# Shaping a nanobody against an NmrA-like domain

The target is a bacterial protein containing an NmrA-like domain, and the sequence here may be just one domain of it.

Target sequence: MPYTIVRSTQFFEFLGGIADSSAIGNVIRISPGLFQPIASDDVAAFVADAALAAPKNGIVEIAGPERGPFNEIVARYLKAAGDPREVVRDPDARYFGGKVDDRSLVPLGDARLGRIGFDEWFRRSREGA

The binder is a nanobody, whose three binding loops are called CDR1, CDR2 and CDR3.

Starting sequence: QVQLQESGGGLVQPGGSLRLSCAASGFTLRDFIMGWFRQAPGKEREFVAASIELLGFTNYADSVKGRFTISTDNAKNTVYLQMNSLNSGDTAVYYCAADSLGFGLSLGYQDLAYWGQGTQVTVSS

The two are predicted to dock like this:
């Protein structure tokens, strides 16, 4: 299907920055709202496909393959990265000033899913280190 | 506080070149979509070029492809627009604009959150 506009969920690559911006000392407060991060490699592939297709009116939503609580995904990242900071589940924590609930950070309708989940993304990121 | 400051505009003859600079503060370029827009008198603001460092992605308006190049210098936190083969249709105020990728990607380039003050480019013989 030809696509004109690509809209994605947040990138896995931002997990470190998300943790840092949410930190007070060794404590990181993150909402448990649903989160569905996508690898930048998957976004680049979708954007390349859209650039090659004939333009049409329409929005293609894309997301990563794994949906889960935001606080748990950030905690998973910190553990894998060897970061000792504690992620505290905080239903009132905001993201760039916006309230986070189960509809805020995930596609609300049909979306095309990337192929790279957290484990594969993390493995790739360490190979570049 | 996110701030963008353009520089490098001026008067140039047709066929000439200019390089615009956009010094950014309050954020790291890698985490943002960066763009150049322009507005001629009496016309709507139009997209010129965009860069997304995280994706290795650049895009250009059809009217400037092959003549303009967007680039970044992360050490200086600065975005550039190299403009070659300028013609009278390129006369406009050029704006640097940015938005965070913290909400994911939205490829429309309208409604970017942060804008500079603009720099005038005038192409005349």
């Amino acid at each position: 299907m030809p696509y004109t506009i690509v809209r994605s969920t947040q990138f896995f690559e931002f997990l470190g920055g998300i943790a840092d911006s949410s930190a007070i000392g060794n404590v990181i407060r993150i909402s448990p709202g649903l989160f569905q991060p996508i690898a930048s490699d998957d976004v680049a592939a979708f954007v390349a496909d859209a650039a090659l297709a004939a333009p049409k009116n329409g929005i293609v939503e894309i997301a990563g393959p794994e949906r889960g609580p935001f606080n748990e995904i950030v905690a998973r990242y910190l553990k894998a990265a060897g970061d000792p900071r504690e992620v505290v589940r905080d239903p009132d924590a905001r993201y760039f000033g916006g309230k986070v609930d189960d509809r805020s950070l995930v596609p609300l309708g049909d979306a095309r899913l990337g192929r790279i989940g957290f484990d594969e993304w993390f493995r790739r990121s360490r190979e570049g280190a | 506080q996110v701030q963008l400051q353009e520089s490098g505009g001026g008067l140039v003859q047709p066929g000439g070149s200019l390089r615009l600079s956009c010094a950014a503060s309050g954020f790291t370029l890698r985490d943002f979509i960066m763009g150049w827009f322009r507005q001629a008198p009496g016309k709507e603001r139009e997209f010129v070029a965009a860069s997304i460092e995280l994706l290795g992605f650049t895009n250009y308006a059809d009217s400037v492809k092959g003549r303009f190049t967007i680039s970044t210098d992360n050490a200086k936190n600065t975005v550039y627009l190299q403009m070659n083969s300028l013609n009278s249709g390129d006369t406009a105020v050029y704006y640097c604009a940015a938005d965070s990728l913290g909400f994911g990607l939205s490829l429309g380039y309208q409604d970017l959150a942060y804008w500079g003050q603009g720099t005038q480019v005038t192409v005349s013989s």

Numbering runs sequentially along each chain, not by an antibody scheme. The target site comprises strand residues I5, V6, R7 and S8, loop residues T9, Q10, F11, Y95 and F96, and helix residues E13, F14, S40, V43, A44 and V47.

Every structure and binding effect here is computed, not measured. All changes are to the binder, and each variant is compared with the working design, the best so far.

## 1. L54V and S106L

This variant shortens L54 in CDR2 and replaces polar S106 in CDR3 with leucine. The starting design has no reliable placement on the target, so neither has known contacts. The new form is predicted to perform worse. It too lacks a reliable placement, leaving no contacts to explain the result, and we keep the starting design.

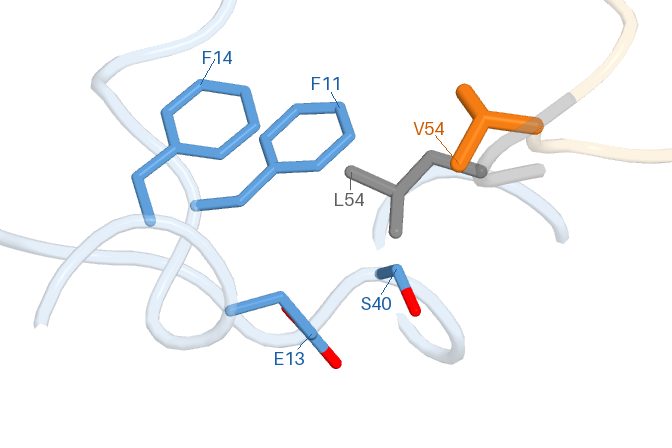
L54V is shown near target F11, E13, F14 and S40, with the old side chain gray, the new one orange and target residues blue. Here and below, any dashes link polar atoms that lie close in one sampled model; a bond that most other predictions lack is treated as absent in the text.

## 2. R30T and L105E

R30 in CDR1 loses its positive charge and L105 in CDR3 becomes acidic; again, neither has known contacts. With both changes, the complex is expected to be less stable. The binding position stays uncertain, so the cause is unclear and neither change is kept.

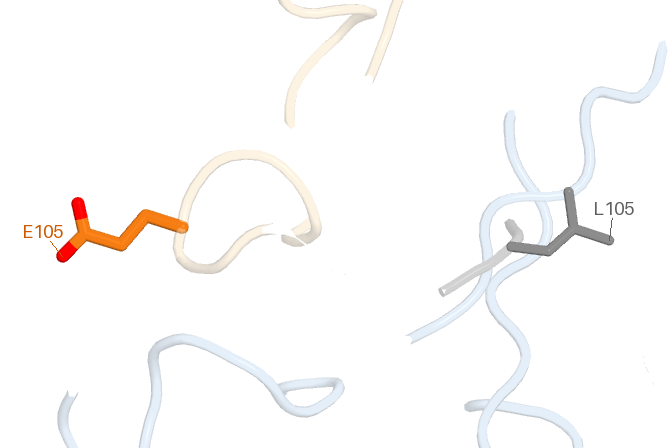
L105E is shown with the old binder laid onto the new pose and no target residue close enough to draw.

## 3. G102I

A flexible CDR3 glycine, with no established contacts, becomes a branched hydrophobic residue. In silico, G102I should raise affinity greatly.

The binder now has a well-defined placement. I102 lies against target F14 and F96, and its backbone hydrogen-bonds to target Y95. The side chain probably buries aromatic surface while restraining the loop. G102I enters the working design.

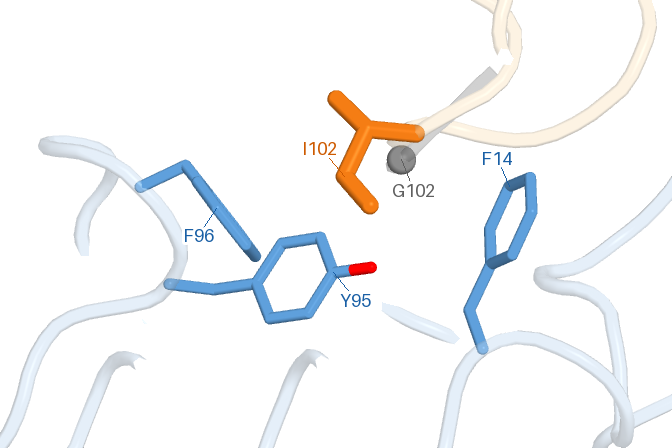
G102I is shown with target F14, Y95 and F96.

## 4. L101Q

L101 in CDR3 rests on target F11 and F14. If we introduce glutamine here, the prediction is much looser binding. The complex loses its defined arrangement, probably because a polar amide gives up hydrogen bonds to water and gains little from two phenyl rings. L101 stays.

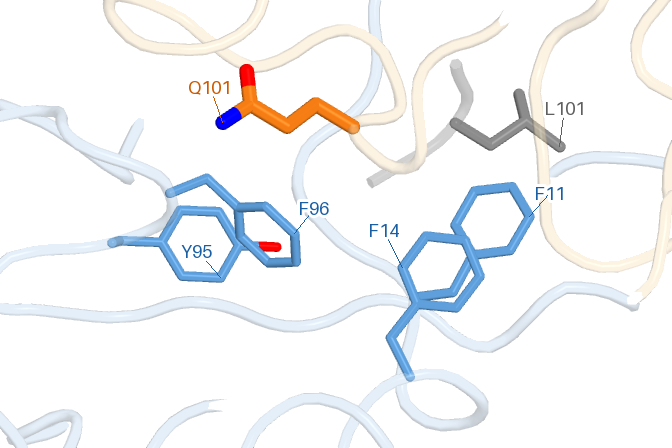
L101Q is shown with target F11, F14, Y95 and F96.

## 5. L55I and G108D

L55 in CDR2 contacts target F11, S40 and V43, while G108 in CDR3 grazes target T4 and I5. The form with I55 and D108 is predicted to outperform the working design.

I55 keeps those partners and adds target A44 and V47, D108 sits against target I5, and binder L105 gains contact with target F11. Isoleucine may fit the hydrophobic helix face better, and aspartate may steady the loop, but we cannot divide the credit. Both are carried forward.

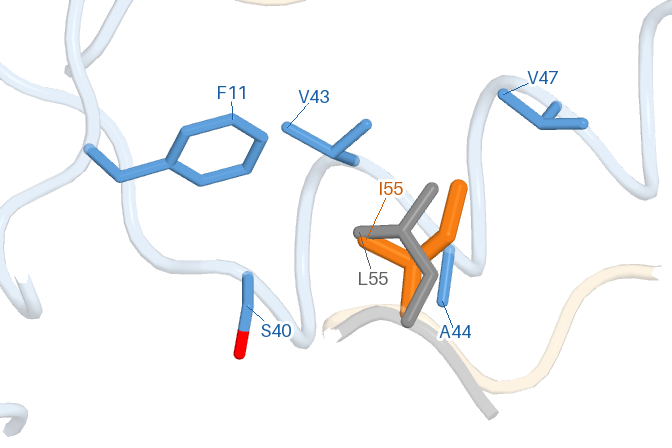
L55I is shown with target F11, S40, V43, A44 and V47.

## 6. Y109E

Y109 in CDR3 has no lasting contact with the target. Assuming the binder acquires glutamate here, the modelled complex is far less stable.

E109 makes no lasting contact either, yet binder I55 and L107 both lose touch with target V47. The tyrosine may support the loops that present these residues. We retain Y109.

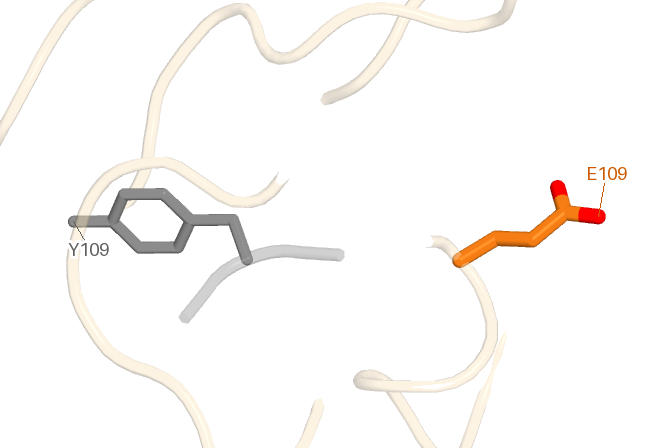
Y109E is shown with the old binder laid onto the new pose and no target residue within drawing range.

## 7. D99V

D99, also in CDR3, is likewise without a steady target partner. In silico, valine here should lower affinity sharply.

V99 finds no partner, but the loop's contacts shift. Binder I102 touches target F14, and L105 trades target F11 for V6. Binder L107 loses both its backbone hydrogen bond to target V6 and its contact with V47. The aspartate plausibly helps set the loop's shape, and it stays.

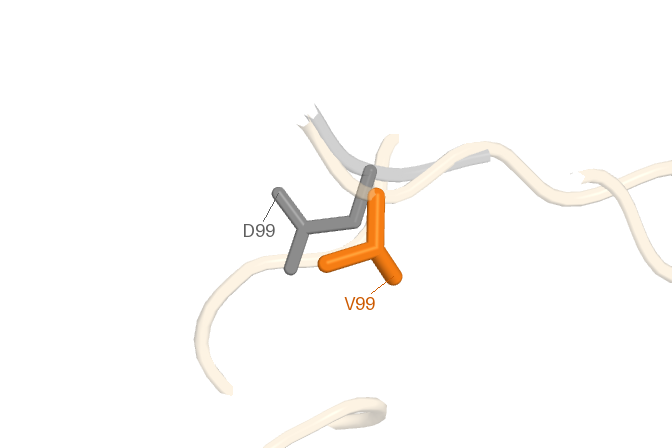
D99V is shown, with no target residue near enough to draw.

## 8. L54V and L107R

L54 lies across target F11, E13, F14 and S40. L107 in CDR3 pairs its backbone with target V6 and leans on V47. If we introduce valine and arginine respectively, we expect much weaker binding.

No dependable pose remains. Valine may be too short to cover the patch, and charged arginine seems a poor neighbor for V47; either could be responsible. Both leucines stay.

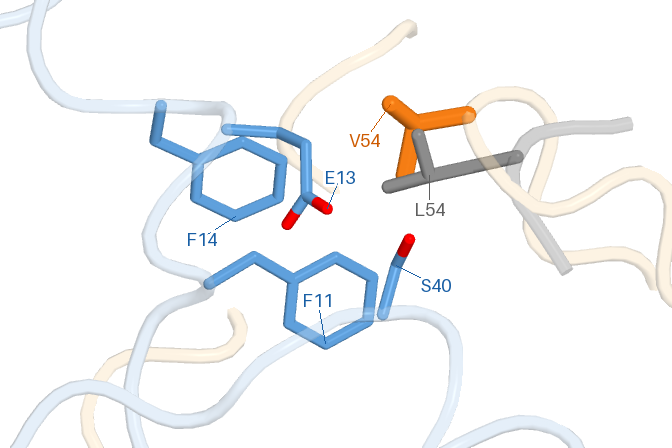
L54V is shown beside target F11, E13, F14 and S40.

## 9. F57Y and L101H

F57 in CDR2 contacts target V47, and L101 contacts target F11 and F14. With tyrosine and histidine in their places, the binder is predicted to perform far worse.

Its placement becomes uncertain. Both changes bring polar atoms to hydrophobic contacts. The L101Q result makes histidine a suspect, though it does not clear tyrosine. Neither is kept.

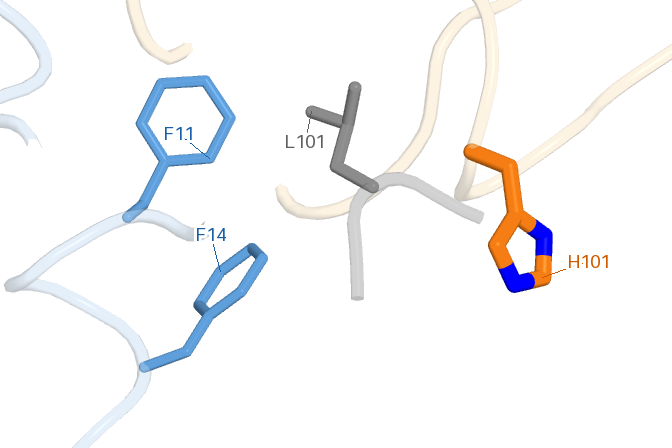
L101H is shown with target F11 and F14, the variant laid onto the earlier design's pose.

## 10. L54P and S106N

L54 covers target F11, E13, F14 and S40, while S106 only brushes target V6 and R7. Given proline at 54 and asparagine at 106, the complex is expected to be less stable.

N106 lies against target R7 and hydrogen-bonds to it, and binder L105 gains contact with target V6. P54, however, merely skims target S40. The lost aromatic contacts probably outweigh the new bond, and we drop the pair.

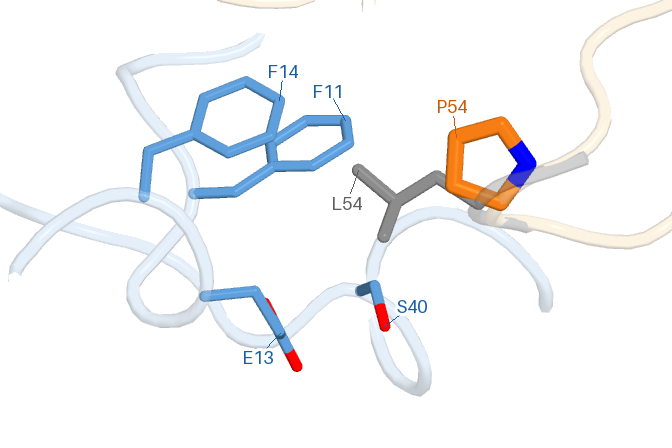
L54P is shown with target F11, E13, F14 and S40.

## 11. G104L

G104 in CDR3 passes lightly over target S8, T9, Q10 and F11. In silico, leucine here should reduce affinity greatly.

The binder no longer settles in a clear position. There may be no room for a large side chain, or the loop may need backbone angles that favor glycine. G104 stays.

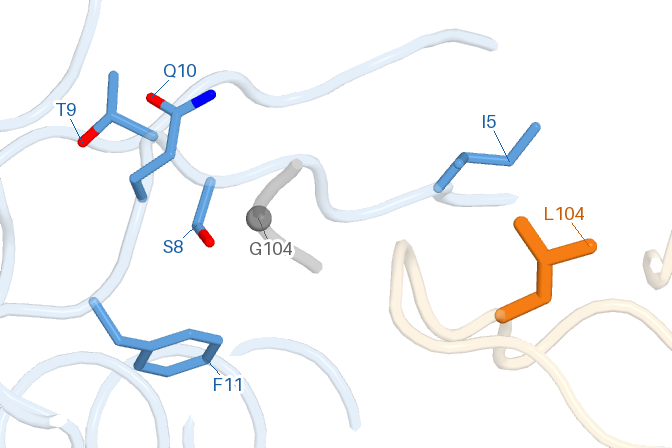
G104L is shown with target I5, S8, T9, Q10 and F11, the variant laid onto the earlier design's pose.

## 12. I102V

In the working design, I102 touches target F96 and makes a backbone hydrogen bond to Y95. If we shorten it to valine, predicted binding holds about steady.

V102 keeps both interactions and also contacts target F14. A slightly smaller branched hydrophobic residue apparently does the same job. With no clear gain, I102 remains.

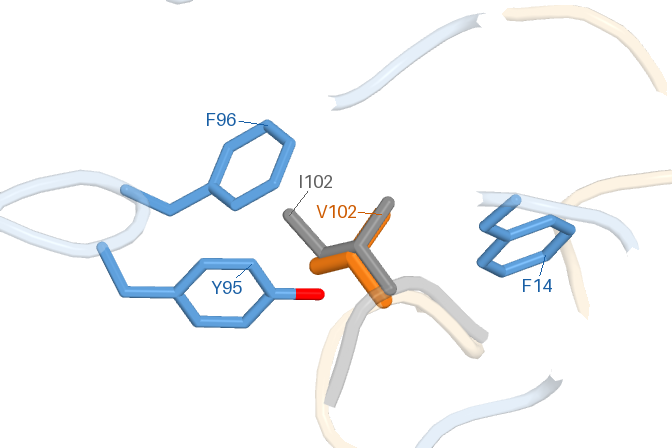
I102V is shown with target F14, Y95 and F96.

## 13. G104I

We return to the glycine that skims target S8 through F11. The G104I form is predicted to perform far worse than the working design.

As with leucine, no reliable pose emerges. Two differently shaped side chains give the same result, suggesting that bulk or lost flexibility is the problem. Glycine is retained.

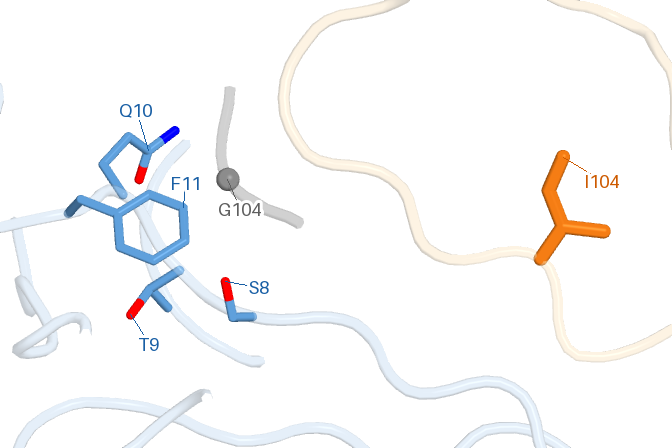
G104I is shown with target S8, T9, Q10 and F11, the variant laid onto the earlier design's pose.

## 14. L54H and L105G

L54 contacts target F11, E13, F14 and S40. L105 touches target F11, and its backbone hydrogen-bonds to S8. Assuming the binder acquires both changes, the modelled complex is much less stable.

The pose becomes unreliable. Histidine adds polarity to a largely aromatic patch, while glycine removes a hydrophobic contact and may loosen the backbone facing S8. We cannot separate these effects, and keep neither change.

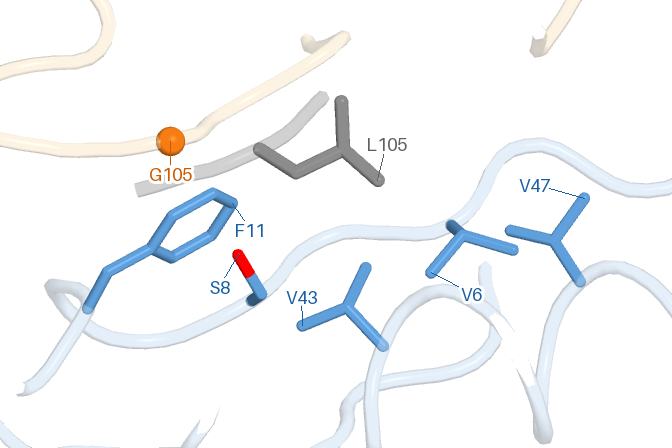
L105G is shown with target V6, S8, F11, V43 and V47.

## 15. L54Y and L107N

This variant enlarges L54, which sits on target F11, E13, F14 and S40, and puts a polar residue in place of L107, the partner of target V6 and V47. In silico, the pair should lower affinity substantially.

No clear binding position survives. Tyrosine may crowd its patch, and asparagine may cover V47 poorly, but neither is tested alone. The working design is unchanged.

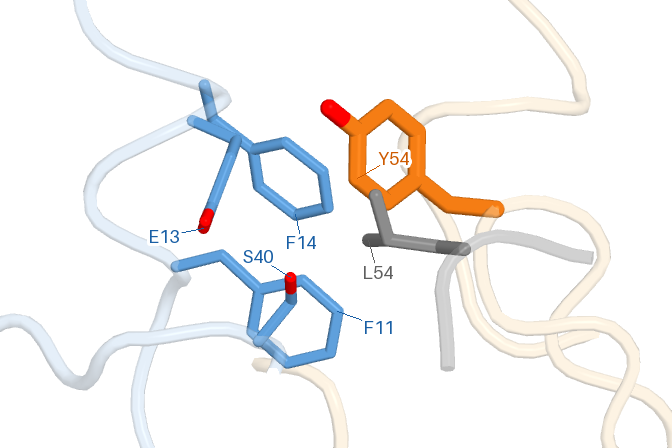
L54Y is shown with target F11, E13, F14 and S40.

## 16. I102T and G104I

I102 engages target Y95 and F96, and G104 grazes target S8 through F11. If we introduce threonine and isoleucine respectively, the prediction is far looser binding.

The placement is again uncertain. G104I alone has a similar effect, so we learn little about threonine at 102. Both changes are set aside.

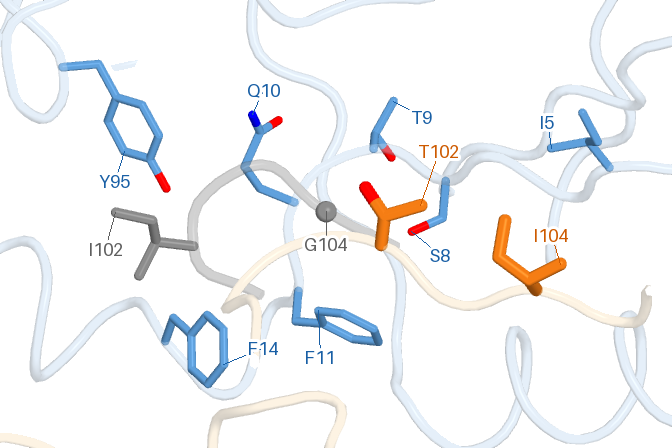
I102T and G104I are shown with target I5, S8, T9, Q10, F11, F14 and Y95, the variant laid onto the earlier design's pose.

## 17. I52V and L112F

Neither I52 in CDR2 nor L112 in CDR3 has a lasting target contact. The form with V52 and F112 is predicted to perform better than the working design.

The new residues make no lasting contact either, so the interface does not explain the gain. One or both may improve packing within the binder. Both are kept.

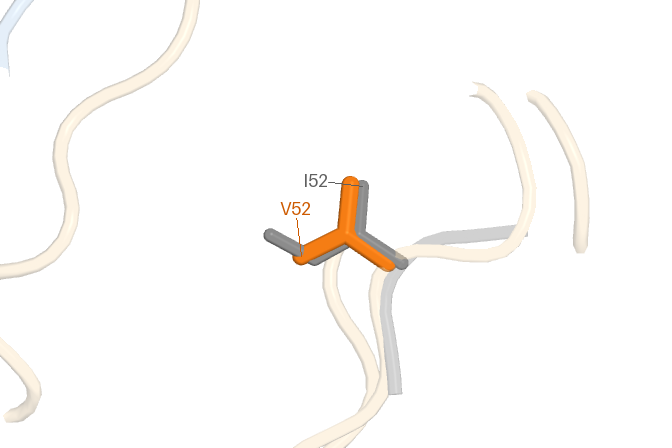
I52V is shown, with no target residue close enough to draw.

## The resulting design

Variant 17 is the best overall, carrying I52V, L55I, G102I, G108D and L112F. It has a well-defined modelled interface and is predicted to bind far better than the starting design.

Final sequence: QVQLQESGGGLVQPGGSLRLSCAASGFTLRDFIMGWFRQAPGKEREFVAASVELIGFTNYADSVKGRFTISTDNAKNTVYLQMNSLNSGDTAVYYCAADSLIFGLSLDYQDFAYWGQGTQVTVSS

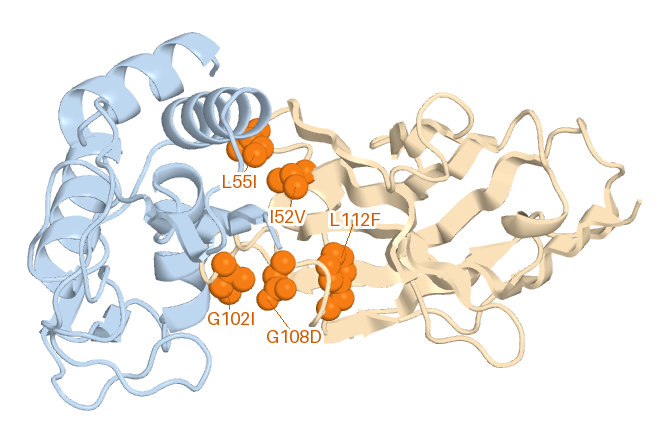
The whole final complex is shown with the target pale blue, the binder pale orange and side chains that differ from the start as orange spheres.

## What the target wants

The predictions favor hydrophobic cover for the target's aromatic residues. Binder L54 and L101 meet target F11 and F14, with D31 also touching F14, while binder I102 and F103 engage target Y95 and F96. At position 102, isoleucine and valine serve about equally. On the neighboring helix, binder I55 spans target S40, V43, A44 and V47, and F57 and L107 add cover at V47.

They also favor a CDR3 that runs along the target's strand. Binder L105 and L107 make backbone hydrogen bonds to target S8 and V6, and D108 rests on target I5. Glycine is preferred at binder position 104, and D99 and Y109 appear to support the loop without steady target contacts of their own.

The modelling argues against bulk at 104, polar residues at 101, and the changes D99V and Y109E. Replacing the leucines at 54, 105 or 107 also looks unfavorable, though that evidence comes only from paired changes.